# Editing an antibody against a streptococcal EIIA protein

The target is EIIA 2 from Streptococcus, a component of the phosphoenolpyruvate-dependent sugar phosphotransferase system, though this sequence may be just one domain of it. The site is a lysine-rich patch built mostly from helices and a connecting loop.

Target sequence: MKNKLFKVYANKEFQNQTEVYDFLAKKISLDKAEQEVIIQRFVNREQIGSIQISEKVIMPHVVASGYGNHIFLIRPKIPISNWSTQIGDVSIIIVIIFEENVSSEIKSRLNNLIKNLMNPEFITLLKKESQNNLINKLNEL

The starting binder, an antibody Fv: VH: QVQLKQSDAELVKPGASVKISCKASGYISRRYGRHWVKQKPEQGLDWIGYIRKRSSDIKYNEKFKDKVTLTADKSSSTASMHLNSLTSEDSAVYFCKRSRGAEEYWGQGTTLTVSS VL: DILMTQSHKFMSTSVGDRVSITCKASQDIKDDVAWYQQKPGRSPKVLIYSADEQSTGVPDRFTGSGSGTDFTLTISNVQSEDLTDYFCQQSEDTPLTFGVGTKLELK

This is the structural model for those sequences.
């Protein structure tokens, strides 16, 4: 059985990028040393290219062995100001962590998500829908 | 598969010292540390401390800093807890544990009985 | 030290029921809580970490919720093997601290 791929957090408050990455690392691993490695992976990913996919929407993503496959949809209760020097305000964060070798089922669900992220109506849905409706919608992918 | 094997139960006299060991088998990495936890019968769990050999990172609960010394071998396959100046308050089951990702492994526990 | 309070030392339930076990932290610990199950004579087993993440192999009937100071472990469709002890534990700050536990008993 695969673990649950999609998680939605629509009511959390975050002051900055650091708090988001700390939150994510703790959702992925029980071990503090591993959490520090995961945080550094996301920080490093931003240094090699933009994670922004549309206005106020970012998609931090890494491939890393031993952490499982996760997709987190985070919609802060209040948009995060000044995410980084290169990204301003953020209202939607789509976090992706995958193993190097994932099943064809997981690849298909990721591809479906990416296709939908190209649709402005889907982005609007992410910004407005309730947490329960979002998780149901994402699980249909 | 990771497994943690702890040393056998101990019956000791007050004032003595004891060493409880915790050996990991399977995948072994100096990167991962070992936590130690005390449990008295019908009571809660007390976190004793943590040791990670690779970074020389040792942390103690202040409650145990004068009672306990944590060590680990060069490979970090075996971690040990030394308890000194034993009293009846030290009688408990002692556990070691290690985490990785969404998994956590516990030793089977070592029962320490300090005779009055 | 952060105090973790489980207000009920004992809770009665029946097989098939839904039960919720609560835990309160003495200060904001964000989502840094884990829930443990312990059967008599056995080592603790982590069920939930980071408030709502299931550890590997944990049945779906175990769910966690809460943030800040108030946390809940919910067991849906209670099974006979679930009638045992449950502890919360915070990992926001050292020393790591545990609740005193809640024993789930047959009504």
């Amino acid at each position: 059985m695969k673990n649950k791929l999609f998680k939605v957090y629509a009511n959390k408050e975050f002051q900055n990028q650091t708090e988001v990455y700390d939150f994510l690392a703790k959702k992925i691993s029980l071990d503090k040393a591993e959490q520090e490695v995961i945080i550094q992976r996301f920080v490093n990913r931003e240094q090699i290219g933009s994670i922004q996919i549309s206005e106020k929407v970012i998609m931090p993503h890494v491939v890393a062995s031993g952490y499982g496959n996760h997709i987190f949809l985070i919609r802060p209760k209040i948009p995060i100001s000044n995410w980084s020097t290169q990204i301003g305000d953020v209202s939607i964060i789509i976090v992706i962590i995958f193993e190097e070798n994932v099943s064809s089922e997981i690849k298909s669900r990721l591809n479906n998500l990416i296709k939908n992220l190209m649709n402005p109506e889907f982005i609007t849905l992410l910004k407005k829908e309730s947490q329960n409706n979002l998780i149901n919608k994402l699980n249909e992918l | 598969q990771v497994q943690l094997k702890q040393s056998d139960a101990e019956l000791v006299k007050p004032g003595a010292s004891v060493k409880i060991s915790c050996k990991a088998s399977g995948y072994i990495s100096r990167r991962y540390g070992r936590h130690w936890v005390k449990q008295k019968p019908e009571q809660g769990l007390d976190w004793i401390g943590y040791i990670r050999k690779r970074s020389s990172d040792i942390k103690y609960n202040e409650k145990f800093k004068d009672k306990v010394t944590l060590t680990a071998d060069k490979s970090s396959s075996t971690a040990s807890m030394h308890l000194n100046s034993l009293t009846s308050e030290d009688s408990a089951v002692y556990f070691c544990k290690r985490s990785r990702g969404a998994e956590e492994y516990w030793g089977q526990g070592t029962t320490l009985t300090v005779s009055s | 030290d952060i105090l973790m309070t489980q207000s009920h030392k004992f809770m009665s339930t029946s097989v098939g029921d839904r039960v919720s076990i609560t835990c309160k932290a003495s200060q904001d610990i964000k989502d840094d809580v884990a829930w443990y199950q312990q059967k008599p004579g056995r080592s603790p087993k982590v069920l939930i970490y980071s408030a709502d993440e299931q550890s590997t192999g944990v049945p779906d009937r175990f769910t966690g919720s809460g943030s800040g100071t108030d946390f809940t472990l919910t067991i849906s469709n209670v099974q006979s093997e679930d009638l045992t002890d449950y502890f919360c534990q915070q990992s926001e700050d050292t020393p790591l601290t545990f609740g005193v536990g809640t024993k789930l008993e047959l009504k």

Binder residues are labelled VH or VL and numbered sequentially along each chain, rather than by an antibody scheme. Residues without a chain label are the target's. At the site, a helix carrying K26 and K27 leads through a loop containing L30 and D31 into another helix carrying A33 and E34.

Every structure and binding outcome here is a computational prediction, with no assay behind it.

## 1. VL S50R

VL S50R sent predicted affinity sharply down. In CDR-L2, the serine had sat against target K27 and hydrogen-bonded to the backbone of K26. The arginine variant could not be placed reliably, so its contacts are unknown. A long, positive side chain probably suits this spot beside lysines poorly.

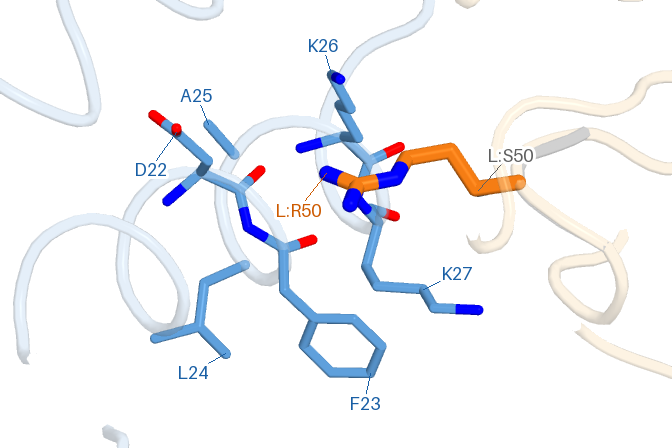
VL S50R laid onto the earlier design's pose near target K26 and K27, with the old side chain gray, the new one orange and target residues blue. In every panel, a dashed line is a polar contact in that particular model; some don't hold up in repeat predictions, and the text doesn't count them.

## 2. VH R31K

With VH R31K, predicted affinity was preserved, and the starting design stayed. This CDR-H1 arginine had only grazed A33, E34 and Y67, and lysine brushed D31 and A33. Keeping the charge at so peripheral a position apparently changed little.

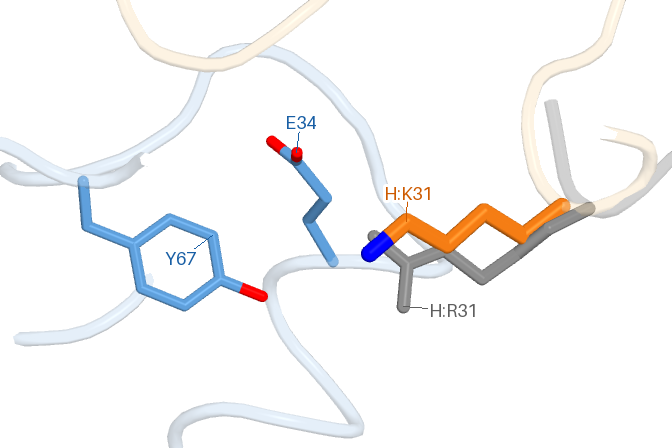
VH R31K with target E34 and Y67.

## 3. VH A102K

Against the best design so far, VH A102K lost on predicted binding. Both residues made only glancing contact with I28 and L30 from CDR-H3, and lysine also approached K27. The binder shifted, taking VH Y32 and VH S99 off D31 and breaking the tyrosine's hydrogen bond to E34. New bonds to the backbone of S65 and G66 apparently did not compensate.

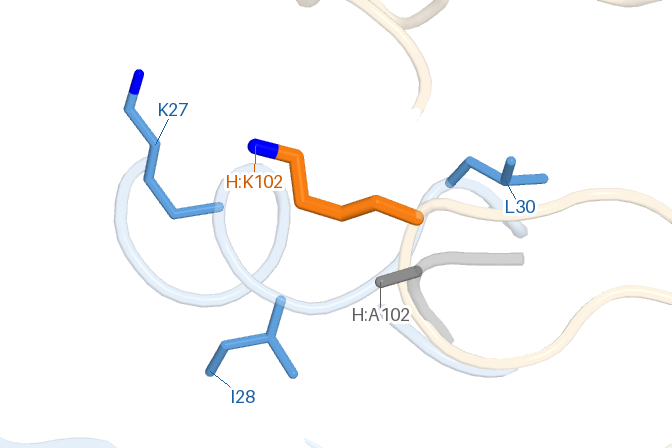
VH A102K with target K27, I28 and L30.

## 4. VL E92R

Predicted affinity went down with VL E92R. The CDR-L3 glutamate had formed a salt bridge with K26, whereas arginine put a positive charge beside that lysine. VL D31 also lost its bridge to K27, and VL S67 its hydrogen bond to K12. Turning attraction into repulsion probably unsettled this side of the interface.

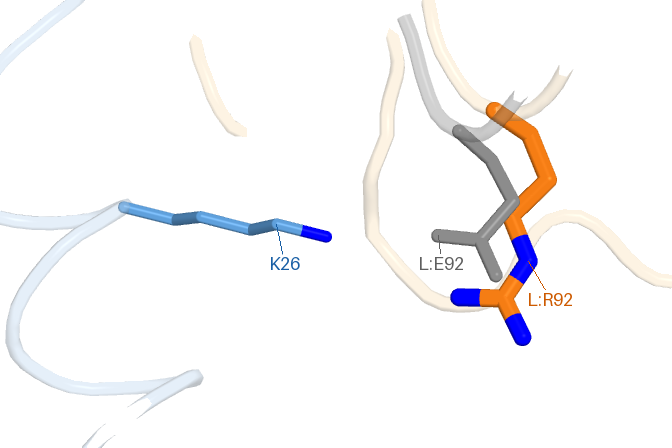
VL E92R with target K26.

## 5. VH S99A

With VH S99A, predicted affinity climbed, making this the new best design so far. In CDR-H3, alanine rested against L30 and D31 just as serine had, and VL E53 picked up packing with K7. The serine had no hydrogen bond to the target, so dropping its hydroxyl may have spared the cost of burying a polar group beside a leucine.

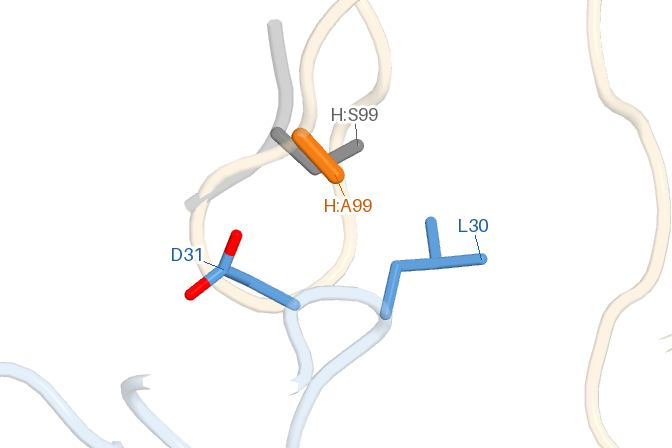
VH S99A with target L30 and D31.

## 6. VH A99G

Against the new best design, VH A99G lost heavily on predicted binding, and alanine stayed. Glycine removed the methyl group that had met L30 and D31, and no dependable model of the complex emerged. Lost packing and a floppier loop are both plausible causes.

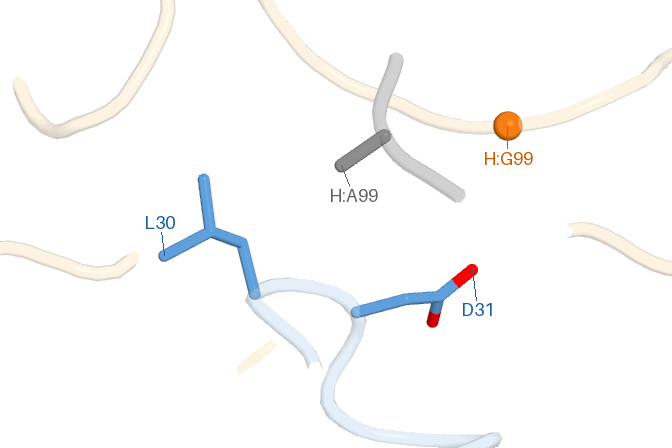
VH A99G with target L30 and D31.

## 7. VH R100Q

VH R100Q brought a large fall in predicted affinity. The CDR-H3 arginine had merely skimmed E34, and glutamine skimmed E34 and G66. Elsewhere, VH Y32 lost its hydrogen bond to E34, VH R52 its salt bridge to E36, and VL D52 its hydrogen bond to Y9. Such light direct contact does not explain the drop, though arginine may have supported the loop or offered useful charge near E34.

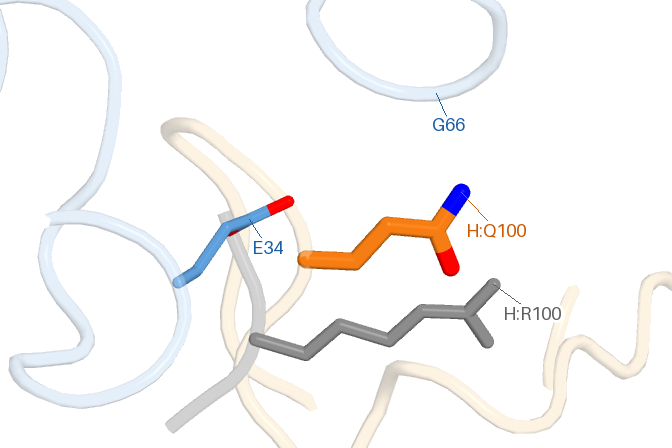
VH R100Q with target E34 and G66.

## 8. VH Y32W

With VH Y32W, predicted affinity dropped steeply. The CDR-H1 tyrosine had lain against D31 and E34, hydrogen-bonding to the latter. Tryptophan found no stable contact, and the binder moved, forming new contacts but giving up links to E36, Y9 and K12. The larger ring probably did not fit.

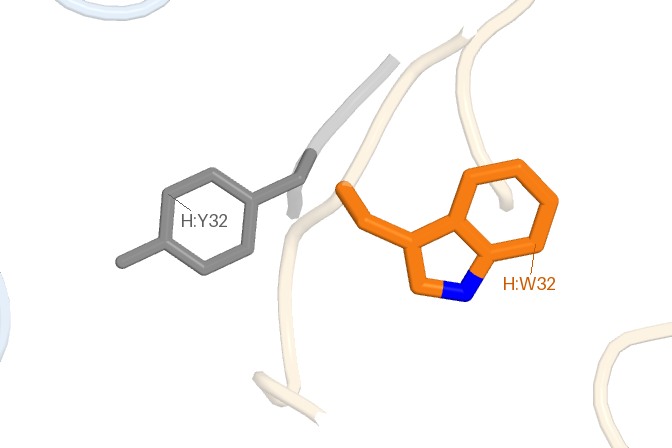
VH Y32W, with the old binder laid onto the new pose.

## 9. VH G33L

Against the best design so far, VH G33L won on predicted binding and was carried forward. This CDR-H1 glycine had hardly reached D31. Leucine nestled against D31, K32 and A33, while its backbone hydrogen-bonded to D31. Framework residue VL V46 also came to rest on L30. The side chain seems to have filled space that glycine left empty.

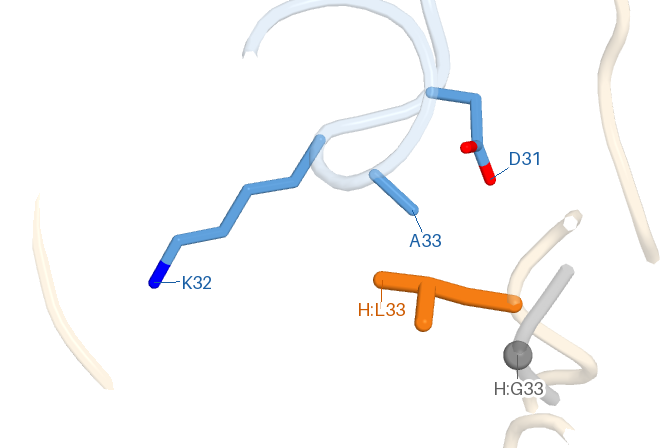
VH G33L with target D31, K32 and A33.

## 10. VH E103D

Predicted affinity stayed flat with VH E103D, which was not kept. Glutamate and aspartate alike only brushed L30 from CDR-H3, so shortening the side chain probably had little contact to disturb.

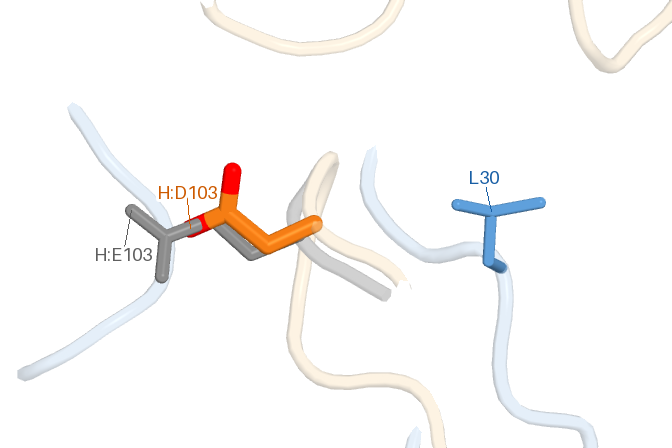
VH E103D with target L30.

## 11. VH R52Y

With VH R52Y, predicted affinity plunged. The CDR-H2 arginine had packed against A33, near the acidic E34 and E36. The tyrosine variant gave no trustworthy placement, leaving the cause uncertain. A flexible, positive side chain may suit this acidic stretch better than a rigid, neutral ring.

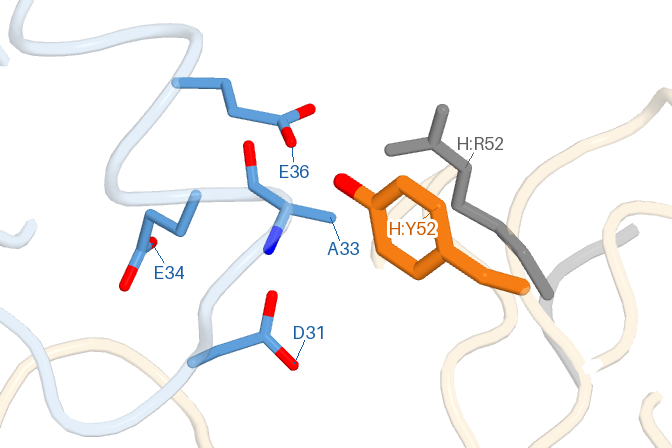
VH R52Y laid onto the earlier design's pose, with target D31, A33, E34 and E36.

## 12. VL D32H

Against the best design so far, VL D32H lost by a wide margin on predicted binding. Histidine still touched K26 from CDR-L1, but lacked the aspartate's salt bridge. Packing was also lost between VH L33 and D31, VH R52 and A33, and VL V46 and L30. Together with trial 4, this suggests that K26 needs negative partners.

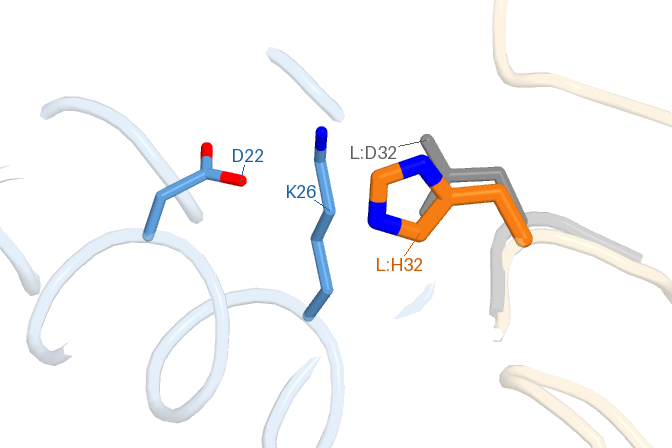
VL D32H with target D22 and K26.

## 13. VH L33F

Predicted affinity fell a long way with VH L33F. Leucine had covered D31, K32 and A33, but phenylalanine lay farther along the helix, on A33, E34 and V37, without the backbone bond to D31. The binder shifted, pulling VH Y32 off D31 and E34 and bringing VH R31 near the like-charged R41. The space that accepted leucine was probably the wrong size or shape for a ring.

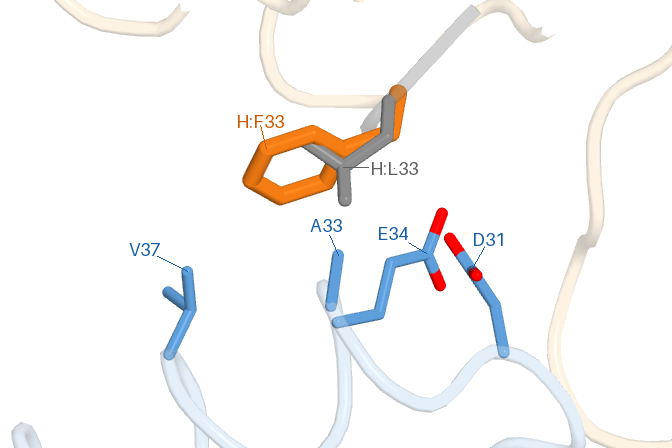
VH L33F, with the old binder laid onto the new pose, and target D31, A33, E34 and V37.

## 14. VL E53V

With VL E53V, predicted affinity rose, and the edit joined VH S99A and VH G33L in the best design so far. The CDR-L2 glutamate had formed a salt bridge with K7 and a hydrogen bond with Y9. Valine gave these up but kept the packing on K27, while VL Y49 gained a hydrogen bond to the backbone of I28. Perhaps the polar contacts had not repaid the cost of stripping water from glutamate, whereas valine suited the lysine's hydrocarbon stem.

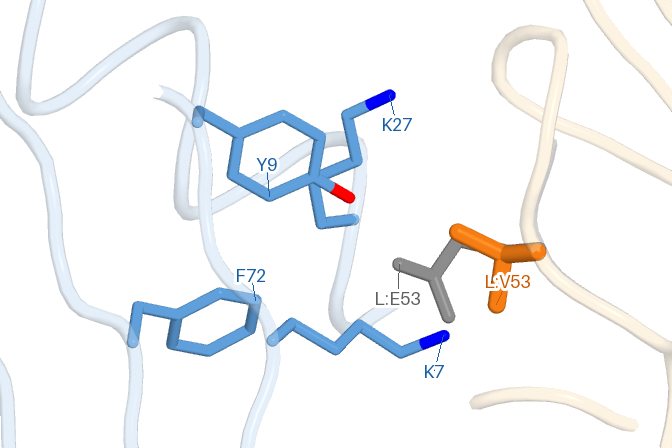
VL E53V with target K7, Y9, K27 and F72.

## 15. VH G101H

Against the best design so far, VH G101H lost on predicted binding. This CDR-H3 position kept its backbone hydrogen bonds to L30 and E34, and histidine added packing on E34, G66 and Y67, with side-chain bonds to E34 and the G66 backbone. However, VH L33 left K32, VL V46 left L30, and VL Y49 lost its bond to I28. Making room for the ring may have loosened more valuable contacts.

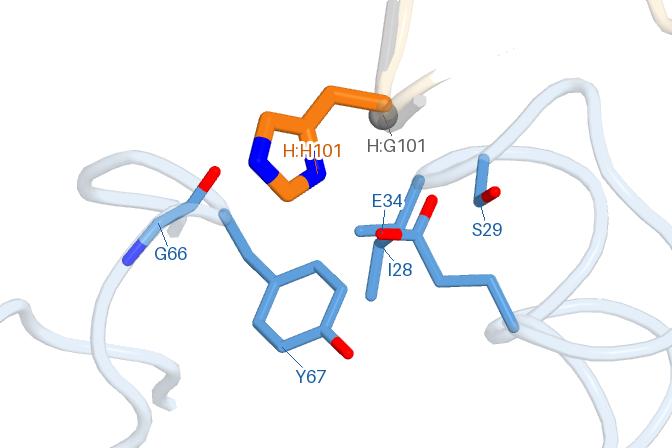
VH G101H with target E34, G66 and Y67.

## 16. VH E104M

Predicted affinity was level with VH E104M, so glutamate stayed. Methionine packed against L30, which this CDR-H3 glutamate had only grazed. The added hydrophobic contact brought no clear benefit, for reasons the contacts do not reveal.

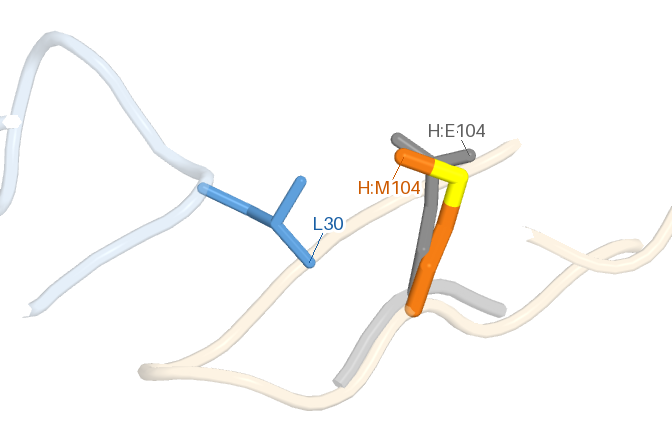
VH E104M with target L30.

## 17. VH Y32L

With VH Y32L, predicted affinity held steady, and tyrosine was retained. Leucine kept the packing on D31 and E34 without the hydrogen bond to E34. Set beside the tryptophan result, this suggests that fit mattered more here than the hydroxyl.

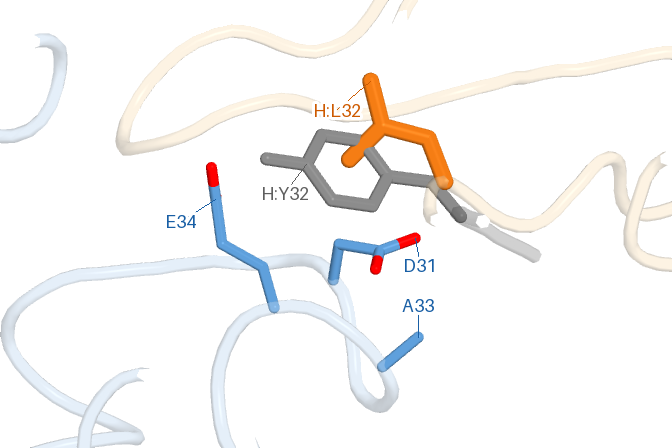
VH Y32L with target D31, A33 and E34.

## The final design

The best design overall came from trial 14 and combined VH G33L, VH S99A and VL E53V. It was predicted to bind far better than the start, with a confidently modelled interface.

Final sequence: VH: QVQLKQSDAELVKPGASVKISCKASGYISRRYLRHWVKQKPEQGLDWIGYIRKRSSDIKYNEKFKDKVTLTADKSSSTASMHLNSLTSEDSAVYFCKRARGAEEYWGQGTTLTVSS VL: DILMTQSHKFMSTSVGDRVSITCKASQDIKDDVAWYQQKPGRSPKVLIYSADVQSTGVPDRFTGSGSGTDFTLTISNVQSEDLTDYFCQQSEDTPLTFGVGTKLELK

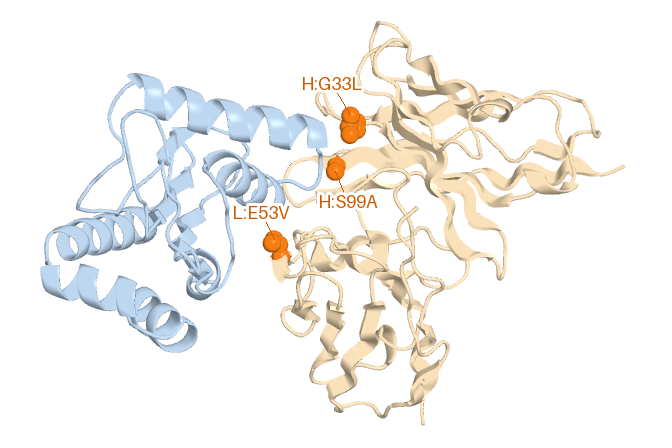
The final complex, with the target pale blue, the binder pale orange and the side chains that differ from the start as orange spheres.

## What this target wants

Around the target's lysines, the predictions favor acidic partners for the charged tips, especially VL D32 and VL E92 at K26. VL D31 and VL D52, never edited, paired similarly with K27. Not every salt bridge was worth keeping, since valine was preferred at VL 53 against K27. Beside it, the small VL S50 was far preferable to arginine.

From L30 to E34, the predictions favor a close fit: alanine at VH 99, leucine at VH 33, tyrosine or leucine at VH 32, and glycine at VH 101, whose backbone does the bonding. They also favor keeping arginine at VH 52 and VH 100, near the acidic E34 and E36.

The edits they argue against are new positive charges near K26 and K27, bulkier rings at VH 32, 33 or 101, and glycine at VH 99. Extra contacts at an edited residue were no guarantee of better predicted binding, particularly when the rest of the interface loosened.